The binder covers a patch of a DUF952 domain-containing protein from Actinomycetota where a largely nonpolar helical surface is flanked by loops carrying arginine and lysine. The binder is an 88-residue miniprotein that meets this patch mainly with its first and fourth helices.

Target sequence: MTRLLHITERALWDAAREAGTYEMSTRGKTLGDVGFIHCSLPEQLPGVAAFLYGGYDGPDELVVLDIDSARVTAPVRFEAARPGAEEFPHIYGPLPVDAVVEVSPWGAS

Starting binder: QKNKPYSKSERLRMDILERMLKELGPYDEEVKELYKEFKKARRKKDDEGIIKIIEKLMEVMKGDPEVEEDEKDFLQDLLSELKKKLKQ

Predicted starting complex, target first:
């Protein structure tokens, strides 16, 4: 079982829970804008958080979605931005909210 | 605020910037030079020098279709943060 993590704003997750699917990707960009939901393995998350949210000071809280890859309905691919760069898991479609098995604050100082 | 150590988040972002410069350097001689300049500026914690390097890198990346929007956003955010820090 592969654990996939996704960092986002709490308000965006709350809206997804009401809608039934999560359809955002990187900071401020939708699944439609990017083509996939950008995720990370647990060891990659600090770097992704620094890259996307390194100067973030609110007003919303950042949360980490813990995704059970077995419940993901869309294809998952491990891809890099350029040859030889780090690969990250990408979910190519909407994420059912019931695939998210835990939501934790990202607030480590 | 001279000689402040970088926070863990700042170090990670400096690592990311260094890697970007290293990865792009083989394709652009100006970026290869910026990589050398960045390593010196980083060692000296020369935030003004780093700001100038980011500004030059953003110019090189302007109009390059292979550069992702998130990479441009990262550079803009880091640039803004460093400039804000220097005004304090």
């Amino acid at each position: 079982m592969t654990r996939l993590l996704h960092i986002t704003e709490r308000a965006l997750w709350d809206a997804a829970r009401e809608a039934g699917t999560y359809e955002m990707s990187t900071r401020g960009k939708t699944l439609g804008d990017v083509g996939f939901i950008h995720c990370s393995l647990p060891e990659q998350l600090p770097g992704v958080a620094a890259f996307l949210y390194g100067g973030y000071d609110g007003p919303d809280e950042l949360v980490v979605l813990d995704i059970d890859s077995a419940r993901v309905t869309a294809p998952v691919r491990f891809e890099a931005a350029r040859p030889g760069a780090e690969e990250f898991p990408h979910i190519y479609g909407p994420l059912p909210v019931d695939a998210v098995v835990e939501v934790s604050p990202w607030g480590a100082s | 605020q001279k000689n402040k150590p970088y926070s863990k988040s700042e170090r990670l972002r400096m690592d990311i910037l260094e890697r970007m410069l290293k990865e792009l350097g083989p394709y652009d001689e100006e970026v290869k030079e910026l990589y050398k300049e960045f390593k010196k500026a980083r060692r000296k914690k020369d935030d003004e020098g780093i700001i100038k390097i980011i500004e030059k890198l953003m110019e090189v990346m302007k109009g390059d279709p292979e550069v992702e929007e998130d990479e441009k956003d990262f550079l803009q955010d880091l640039l803004s943060e460093l400039k804000k820090k220097l005004k304090q």

All structures, contacts and effects on binding described here come from computation, not from measurement. Each variant is compared with the parent, the best design up to that point.

## Variant 1: L12E/E71D

Binder L12 rests against target P46 and A50, while binder E71 forms a salt bridge with target R82. The pair of edits is predicted to be harmful, so the starting design remains the parent. D71 keeps the salt bridge, but E12 retains only the A50 contact. The likelier cost is placing a charge against a nonpolar surface, although the edits are not tested separately.

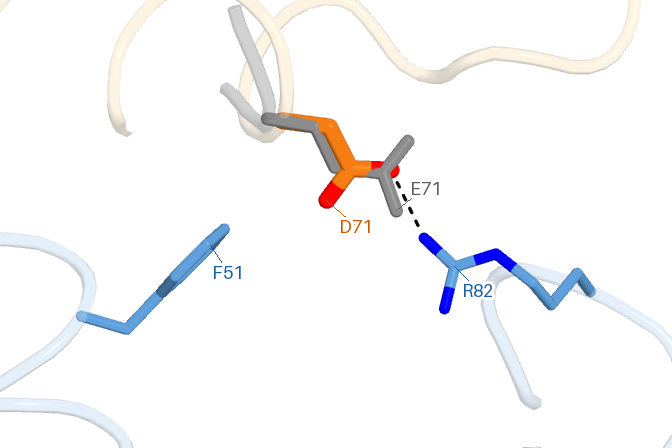
E71D near target F51 and R82, with the old side chain in gray, the new one in orange and target residues in blue. These views use one predicted model apiece and draw its polar contacts as dashes; the discussion ignores those that don't recur across predictions.

## Variant 2: S9T/L12D/D70F/E81H

Binder D70 hydrogen-bonds to target T26, pairs with K29 and lies against F51. Binder L12 covers target P46 and A50, while S9 grazes target G54 and E81 grazes G54 and G55. This variant is predicted to be very harmful, with no reliable placement on the target. Phenylalanine can supply neither of D70's polar interactions, and position 12 again becomes charged; either could matter.

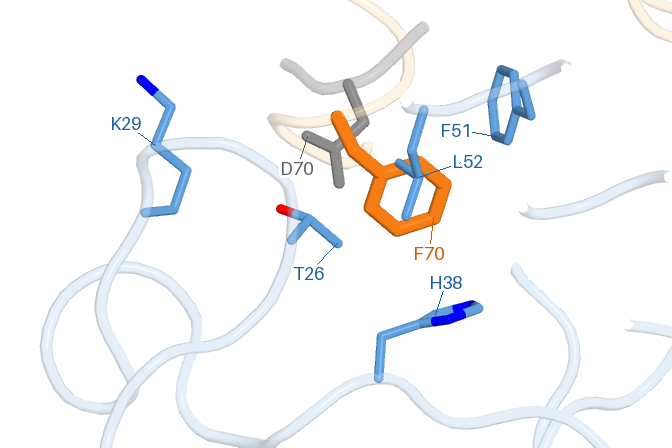
D70F with target T26, K29, H38, F51 and L52.

## Variant 3: E69Q/D70E/E71P/D77N

All four edits fall on acidic binder residues: E69 brushes target K29, and D70, E71 and D77 form salt bridges with target K29, R82 and R27, respectively. The change is predicted to be severely harmful, leaving the binding mode unresolved. Much of the negative charge facing the target's basic loops is gone, and proline, which lacks a backbone NH, may also disturb helix 4.

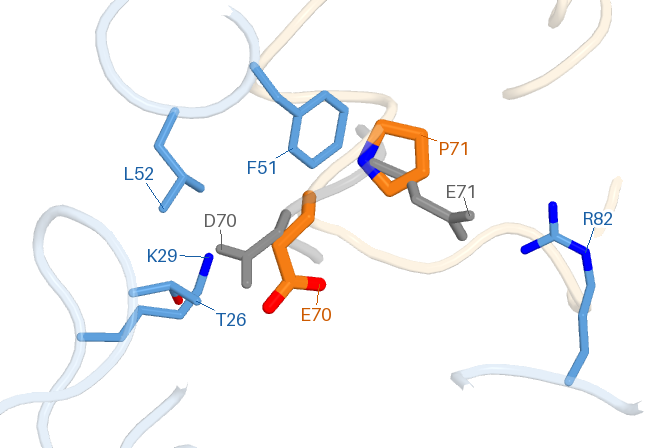
D70E and E71P with target T26, K29, F51, L52 and R82.

## Variant 4: R13I/D70E/F74A/E81L

Binder R13 lies across target A50 and G54, F74 meets target F51, and D70 engages target T26, K29 and F51. Binder E81 only skims the target's glycines. Together the edits are predicted to be strongly harmful, and no dependable complex emerges. Alanine removes the ring that meets F51, while glutamate keeps D70's charge but may carry it too far out.

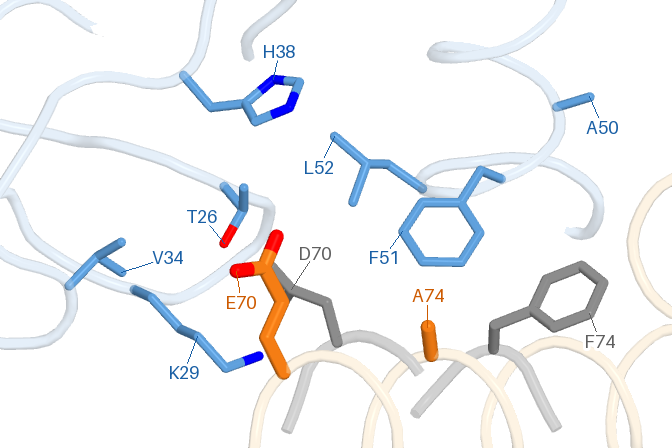
D70E and F74A laid onto the parent's pose, with target T26, K29, V34, H38, A50, F51 and L52.

## Variant 5: E69D/E81G

These binder positions sit at the margins, E69 lightly touching target K29 and E81 lightly touching G54 and G55. The variant is predicted to be harmful. D69 still grazes K29, and G81 makes no lasting contact. Such small contact changes explain little; glycine's low helix propensity may weaken helix 4.

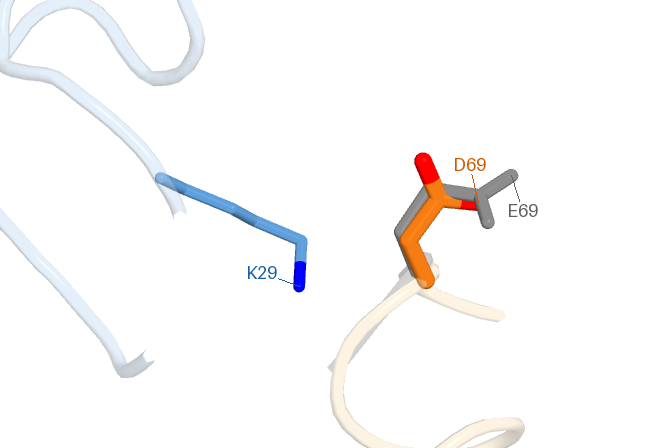
E69D beside target K29.

## Variant 6: S9E/R13D/E23A/F74I

In the parent, binder S9 and R13 lie by target G54, with R13 also covering A50. Binder E23 pairs with target R82, and F74 contacts target F51. The combination is predicted to be very harmful, and the binder finds no convincing position. Alanine cannot make the salt bridge, isoleucine lacks the flat aromatic face, and new acids sit where the target offers no obvious positive partner. Their shares cannot be separated.

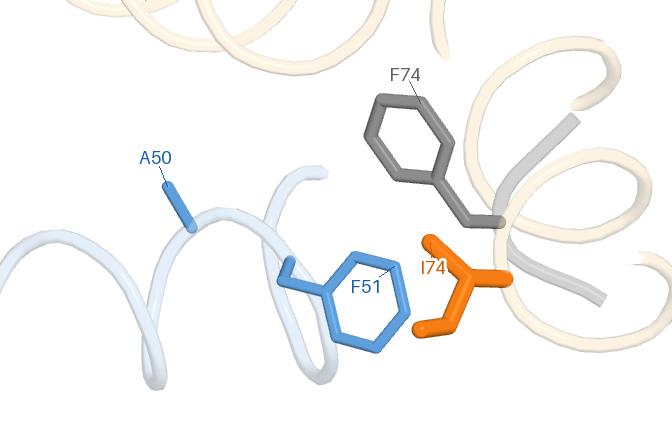
F74I laid onto the parent's pose, with target A50 and F51.

## Variant 7: L12E/E23K/D70Q/D73N

Binder L12 sits on target P46 and A50, E23 pairs with target R82, and both D70 and D73 pair with target K29. These edits are predicted to be highly harmful, yielding no trustworthy pose. Electrostatics offers a plausible reason: K29 loses its salt-bridge partners, and R82 would face a like charge.

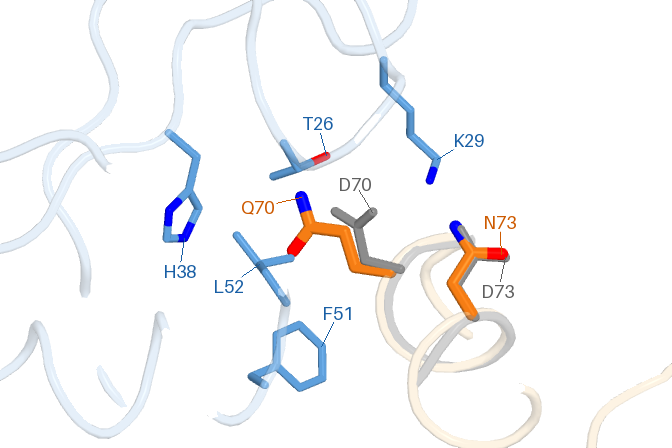
D70Q and D73N laid onto the parent's pose, with target T26, K29, H38, F51 and L52.

## Variant 8: E23K/E68D/E71D/F74V

Binder E23 and E71 share target R82, the loop residue E68 grazes target A81, and F74 leans on target F51. The result is predicted to be severely harmful, with the docking left uncertain. E71D kept its salt bridge in variant 1, so suspicion falls more on the charge reversal at 23 and the lost ring at 74.

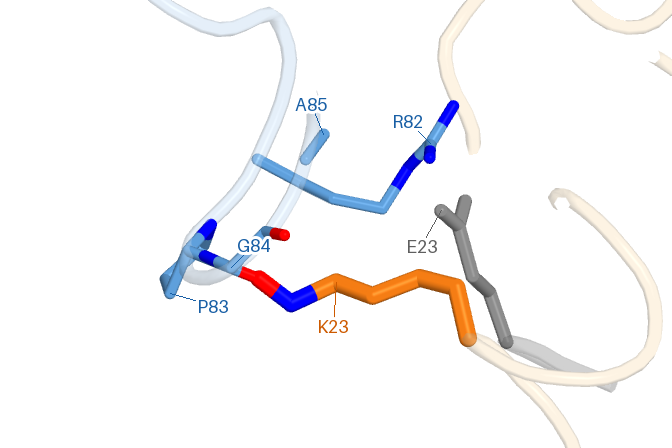
E23K with target R82, P83, G84 and A85.

## Variant 9: I16Y/E81P

Binder I16 fits against target A50 and F51, and E81 skims target G54 and G55. This pair is predicted to be strongly harmful; no reliable interface is modelled. Tyrosine may be too bulky for the space beside F51, but a proline within helix 4 could be just as damaging.

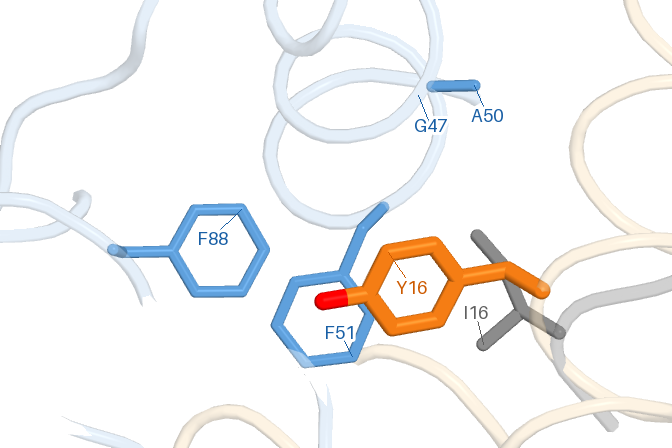
I16Y with target G47, A50, F51 and F88.

## Variant 10: E23M/E69Q/E71Q/F74I

The binder's E23 and E71 form salt bridges with target R82, its E69 brushes target K29, and its F74 touches target F51. The variant is predicted to be very harmful and has no settled placement. R82 is left without those acidic partners, a likely cost. Every replacement of F74 so far has also accompanied a lost pose, though always alongside other edits.

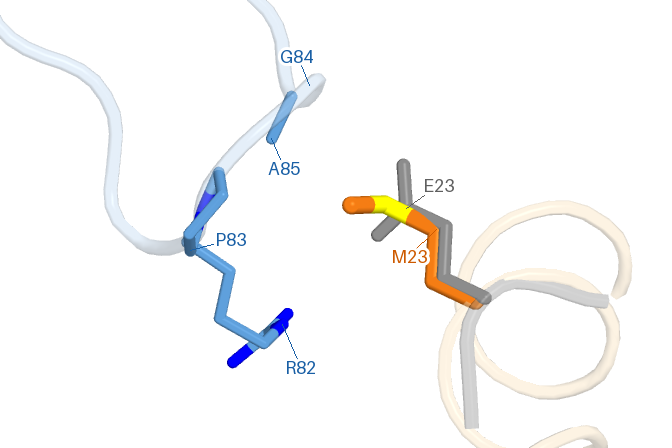
E23M laid onto the parent's pose, with target R82, P83, G84 and A85.

## Variant 11: I16V/E66M/E71D/Q76K

Binder I16 contacts target A50 and F51, the loop residue E66 just reaches target R82, and E71 pairs with that arginine. Binder Q76 has no consistent partner. The set is predicted to be helpful and becomes the parent.

M66 makes a backbone hydrogen bond to target R82 and lies against P83, while D71 preserves the salt bridge. Binder E23 gains contact with target A85, and L24 with R82. V16 keeps F51, but both it and binder L12 lose A50; K76 remains unengaged. A closer fit around the R82 loop probably outweighs those losses, though no edit is isolated.

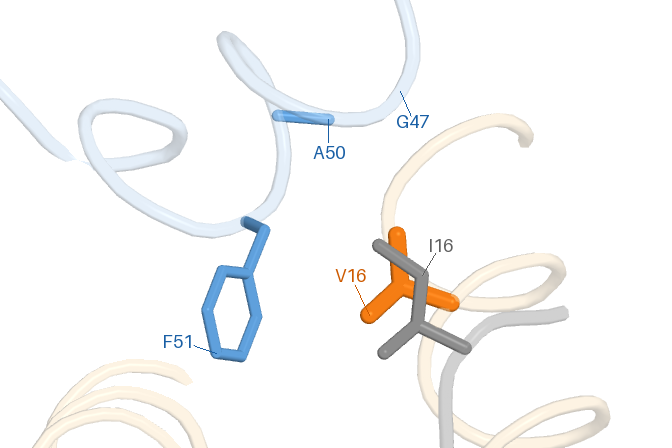
I16V with target G47, A50 and F51.

## Variant 12: R13M/R19K

Binder R13 spans target A50 and G54, and R19 forms a salt bridge with target E86. The two edits are predicted to be helpful, and both are carried forward. M13 touches only G54, while K19 keeps the salt bridge and also nestles against E86. Binder E81 settles onto target G55, and D70 loses contact with target L52. An uncharged, flexible chain may suit the glycine surface, or lysine may fit E86 better.

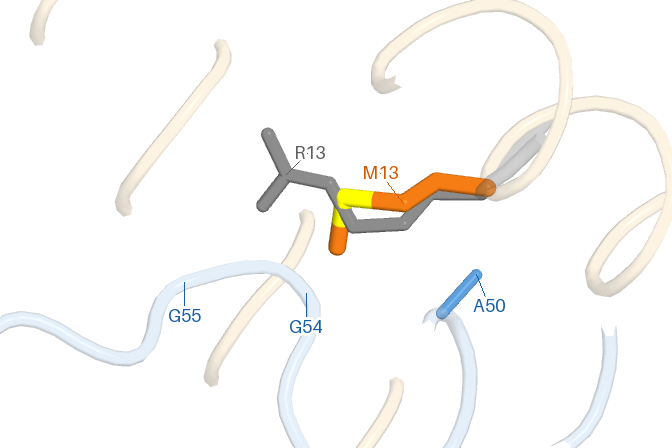
R13M with target A50, G54 and G55.

## Variant 13: V16A/E68N

In the current parent, binder V16 touches target G47 and F51, while E68 grazes target A81. The change is predicted to be highly harmful, with no credible pose. Alanine may leave a gap beside F51. Taken with variant 9, this suggests that position 16 needs a medium-sized side chain, although E68N could contribute.

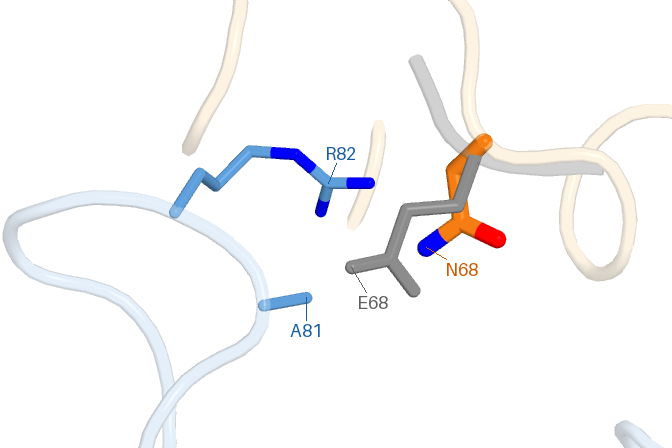
E68N laid onto the parent's pose, with target A81 and R82.

## Variant 14: S9L/K19T/D70N/D77E

Binder S9 brushes target G54, K19 pairs with target E86, D70 engages target T26, K29 and F51, and D77 pairs with target R27. Overall, this is predicted to be harmful.

L9 gains contact with target A50 and G54, and E77 keeps R27 while reaching G55. N70 hydrogen-bonds to target T26 and K29 and touches F51 and L52, but cannot form a salt bridge. T19 loses E86, and binder Y27 loses its hydrogen bond to the backbone of target P83. The added contacts apparently do not repay the lost charge pairs.

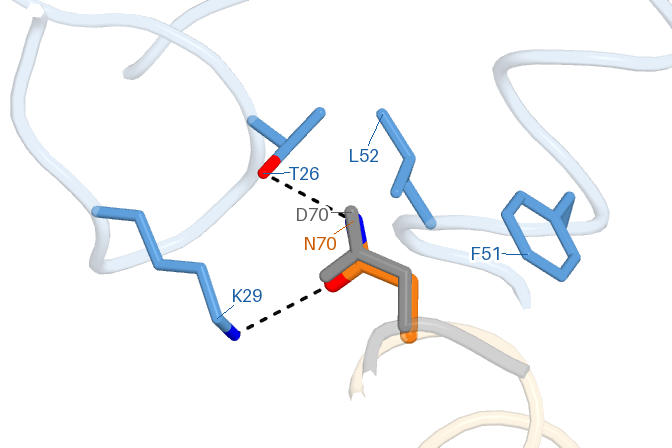
D70N with target T26, K29, F51 and L52.

## Variant 15: M66V/E69Q/D70P/D77G

Binder M66 holds target R82 and P83, E69 lies against target K29, D70 binds T26 and K29 beside F51, and D77 pairs with R27. The edits are predicted to be severely harmful. V66, Q69 and G77 make no persistent contacts, P70 keeps only F51, and even the unedited binder D73 loses its salt bridge to K29. The binder seems to release the loops on both sides, perhaps partly because proline and glycine unsettle helix 4.

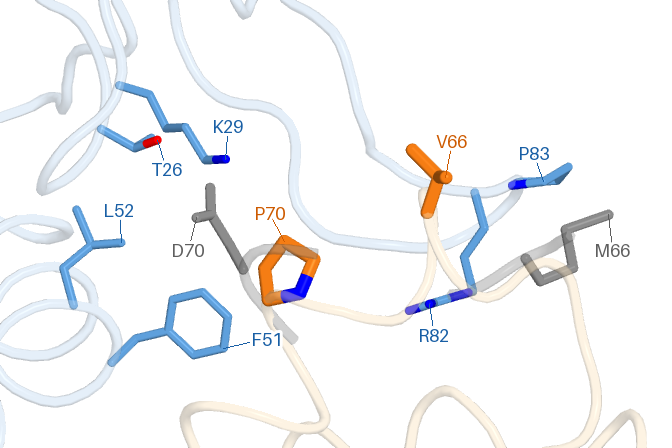
D70P and M66V with target T26, K29, F51, L52, R82 and P83.

## Variant 16: S9N/M20L/E68T/S80N

Binder S9, M20 and E68 make only glancing contact with target G54, F51 and A81, respectively, and S80 has no stable contact. This variant is predicted to be helpful and replaces the parent.

N9 lies against target G54 and hydrogen-bonds to its backbone. L20 grazes target R82, T68 grazes A81 and R82, and N80 stays unengaged. Binder D70 fits more closely against target K29 and L52, and D77 reaches G55. Glycine leaves its backbone accessible, making the asparagine's hydrogen bond an appealing explanation, but the gain belongs to the set.

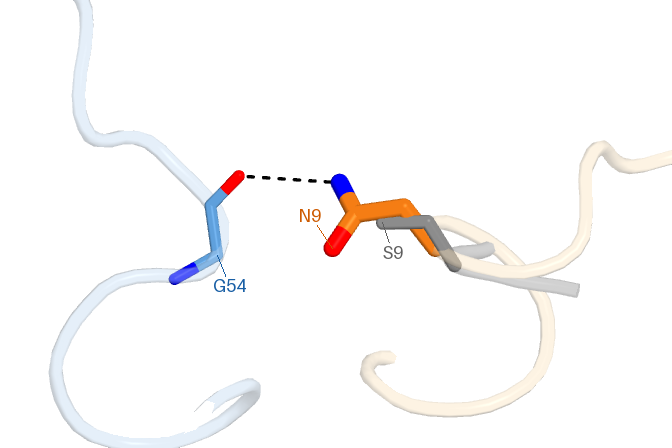
S9N beside target G54.

## Variant 17: K19L/L20Y/D71M/E81D

Binder K19 and D71 form salt bridges with target E86 and R82, respectively. Binder L20 skims R82, and E81 rests on target G55. The combination is predicted to be very harmful, and the complex cannot be modelled reliably. Nonpolar side chains cannot maintain either charge pair, and tyrosine may crowd the R82 loop.

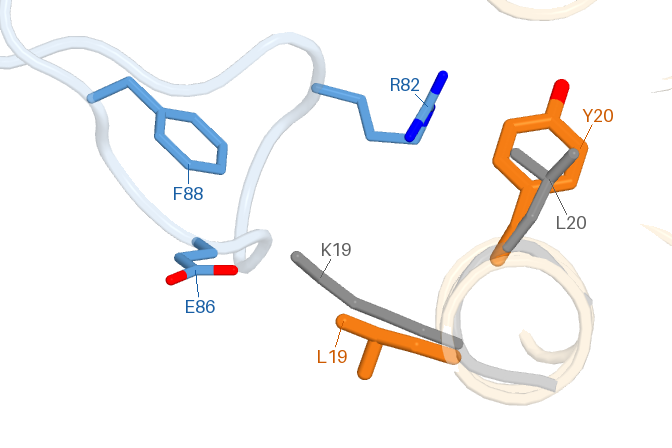
K19L and L20Y laid onto the parent's pose, with target R82, E86 and F88.

## Variant 18: T68F/D70S

Binder T68 lightly touches target A81 and R82. Binder D70 hydrogen-bonds to target T26, pairs with K29 and contacts F51 and L52. The pair is predicted to be harmful, and the parent stands.

F68 lies against target A81 and binder M66 gains packing with R82, but S70 keeps only F51. Binder D73 loses its salt bridge to K29, Y27 its hydrogen bond to P83, and E23 its packing against R82. Serine, short and uncharged, probably cannot anchor this region as aspartate does.

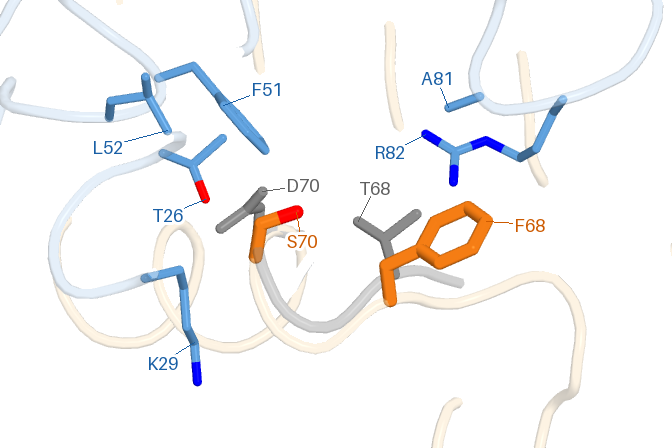
D70S and T68F with target T26, K29, F51, L52, A81 and R82.

## What this target wants

The best design is variant 16, which also carries the edits of variants 11 and 12. It is predicted to be a large improvement on the start, with a confidently modelled interface.

Final binder: QKNKPYSKNERLMMDVLEKLLKELGPYDEEVKELYKEFKKARRKKDDEGIIKIIEKLMEVMKGDPMVTEDDKDFLKDLLNELKKKLKQ

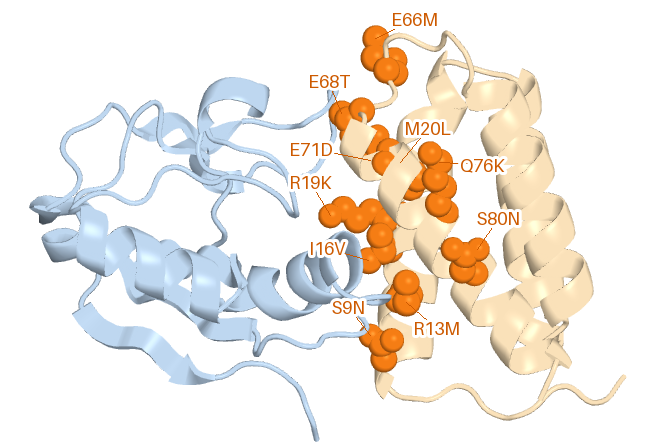
The final complex, with the target in pale blue, the binder in pale orange and side chains that differ from the start as orange spheres.

The predictions favor a nonpolar center surrounded by matched charges, though combined edits make each position's share an inference. Against target F51, they favor an aromatic ring at binder 74 and a medium-sized aliphatic residue at 16. Binder 70 appears to need aspartate, which joins target T26 and K29 while fitting against F51 and L52; every variant replacing it fares worse, even with glutamate or asparagine.

Around this center, the favored design places acids at binder 23 and 71 for target R82, at 73 for K29 and at 77 for R27, with lysine at 19 for E86. Binder M66, L24 and Y27 hold the loop containing target R82 and P83, while N9, M13 and E81 cover target G54 and G55.

The predictions argue against neutralizing or reversing the paired charges, putting an acid at binder 12, making 16 much larger or smaller, and introducing proline or glycine into helix 4. Extra contacts at the rim are not expected to make up for losing the salt bridges.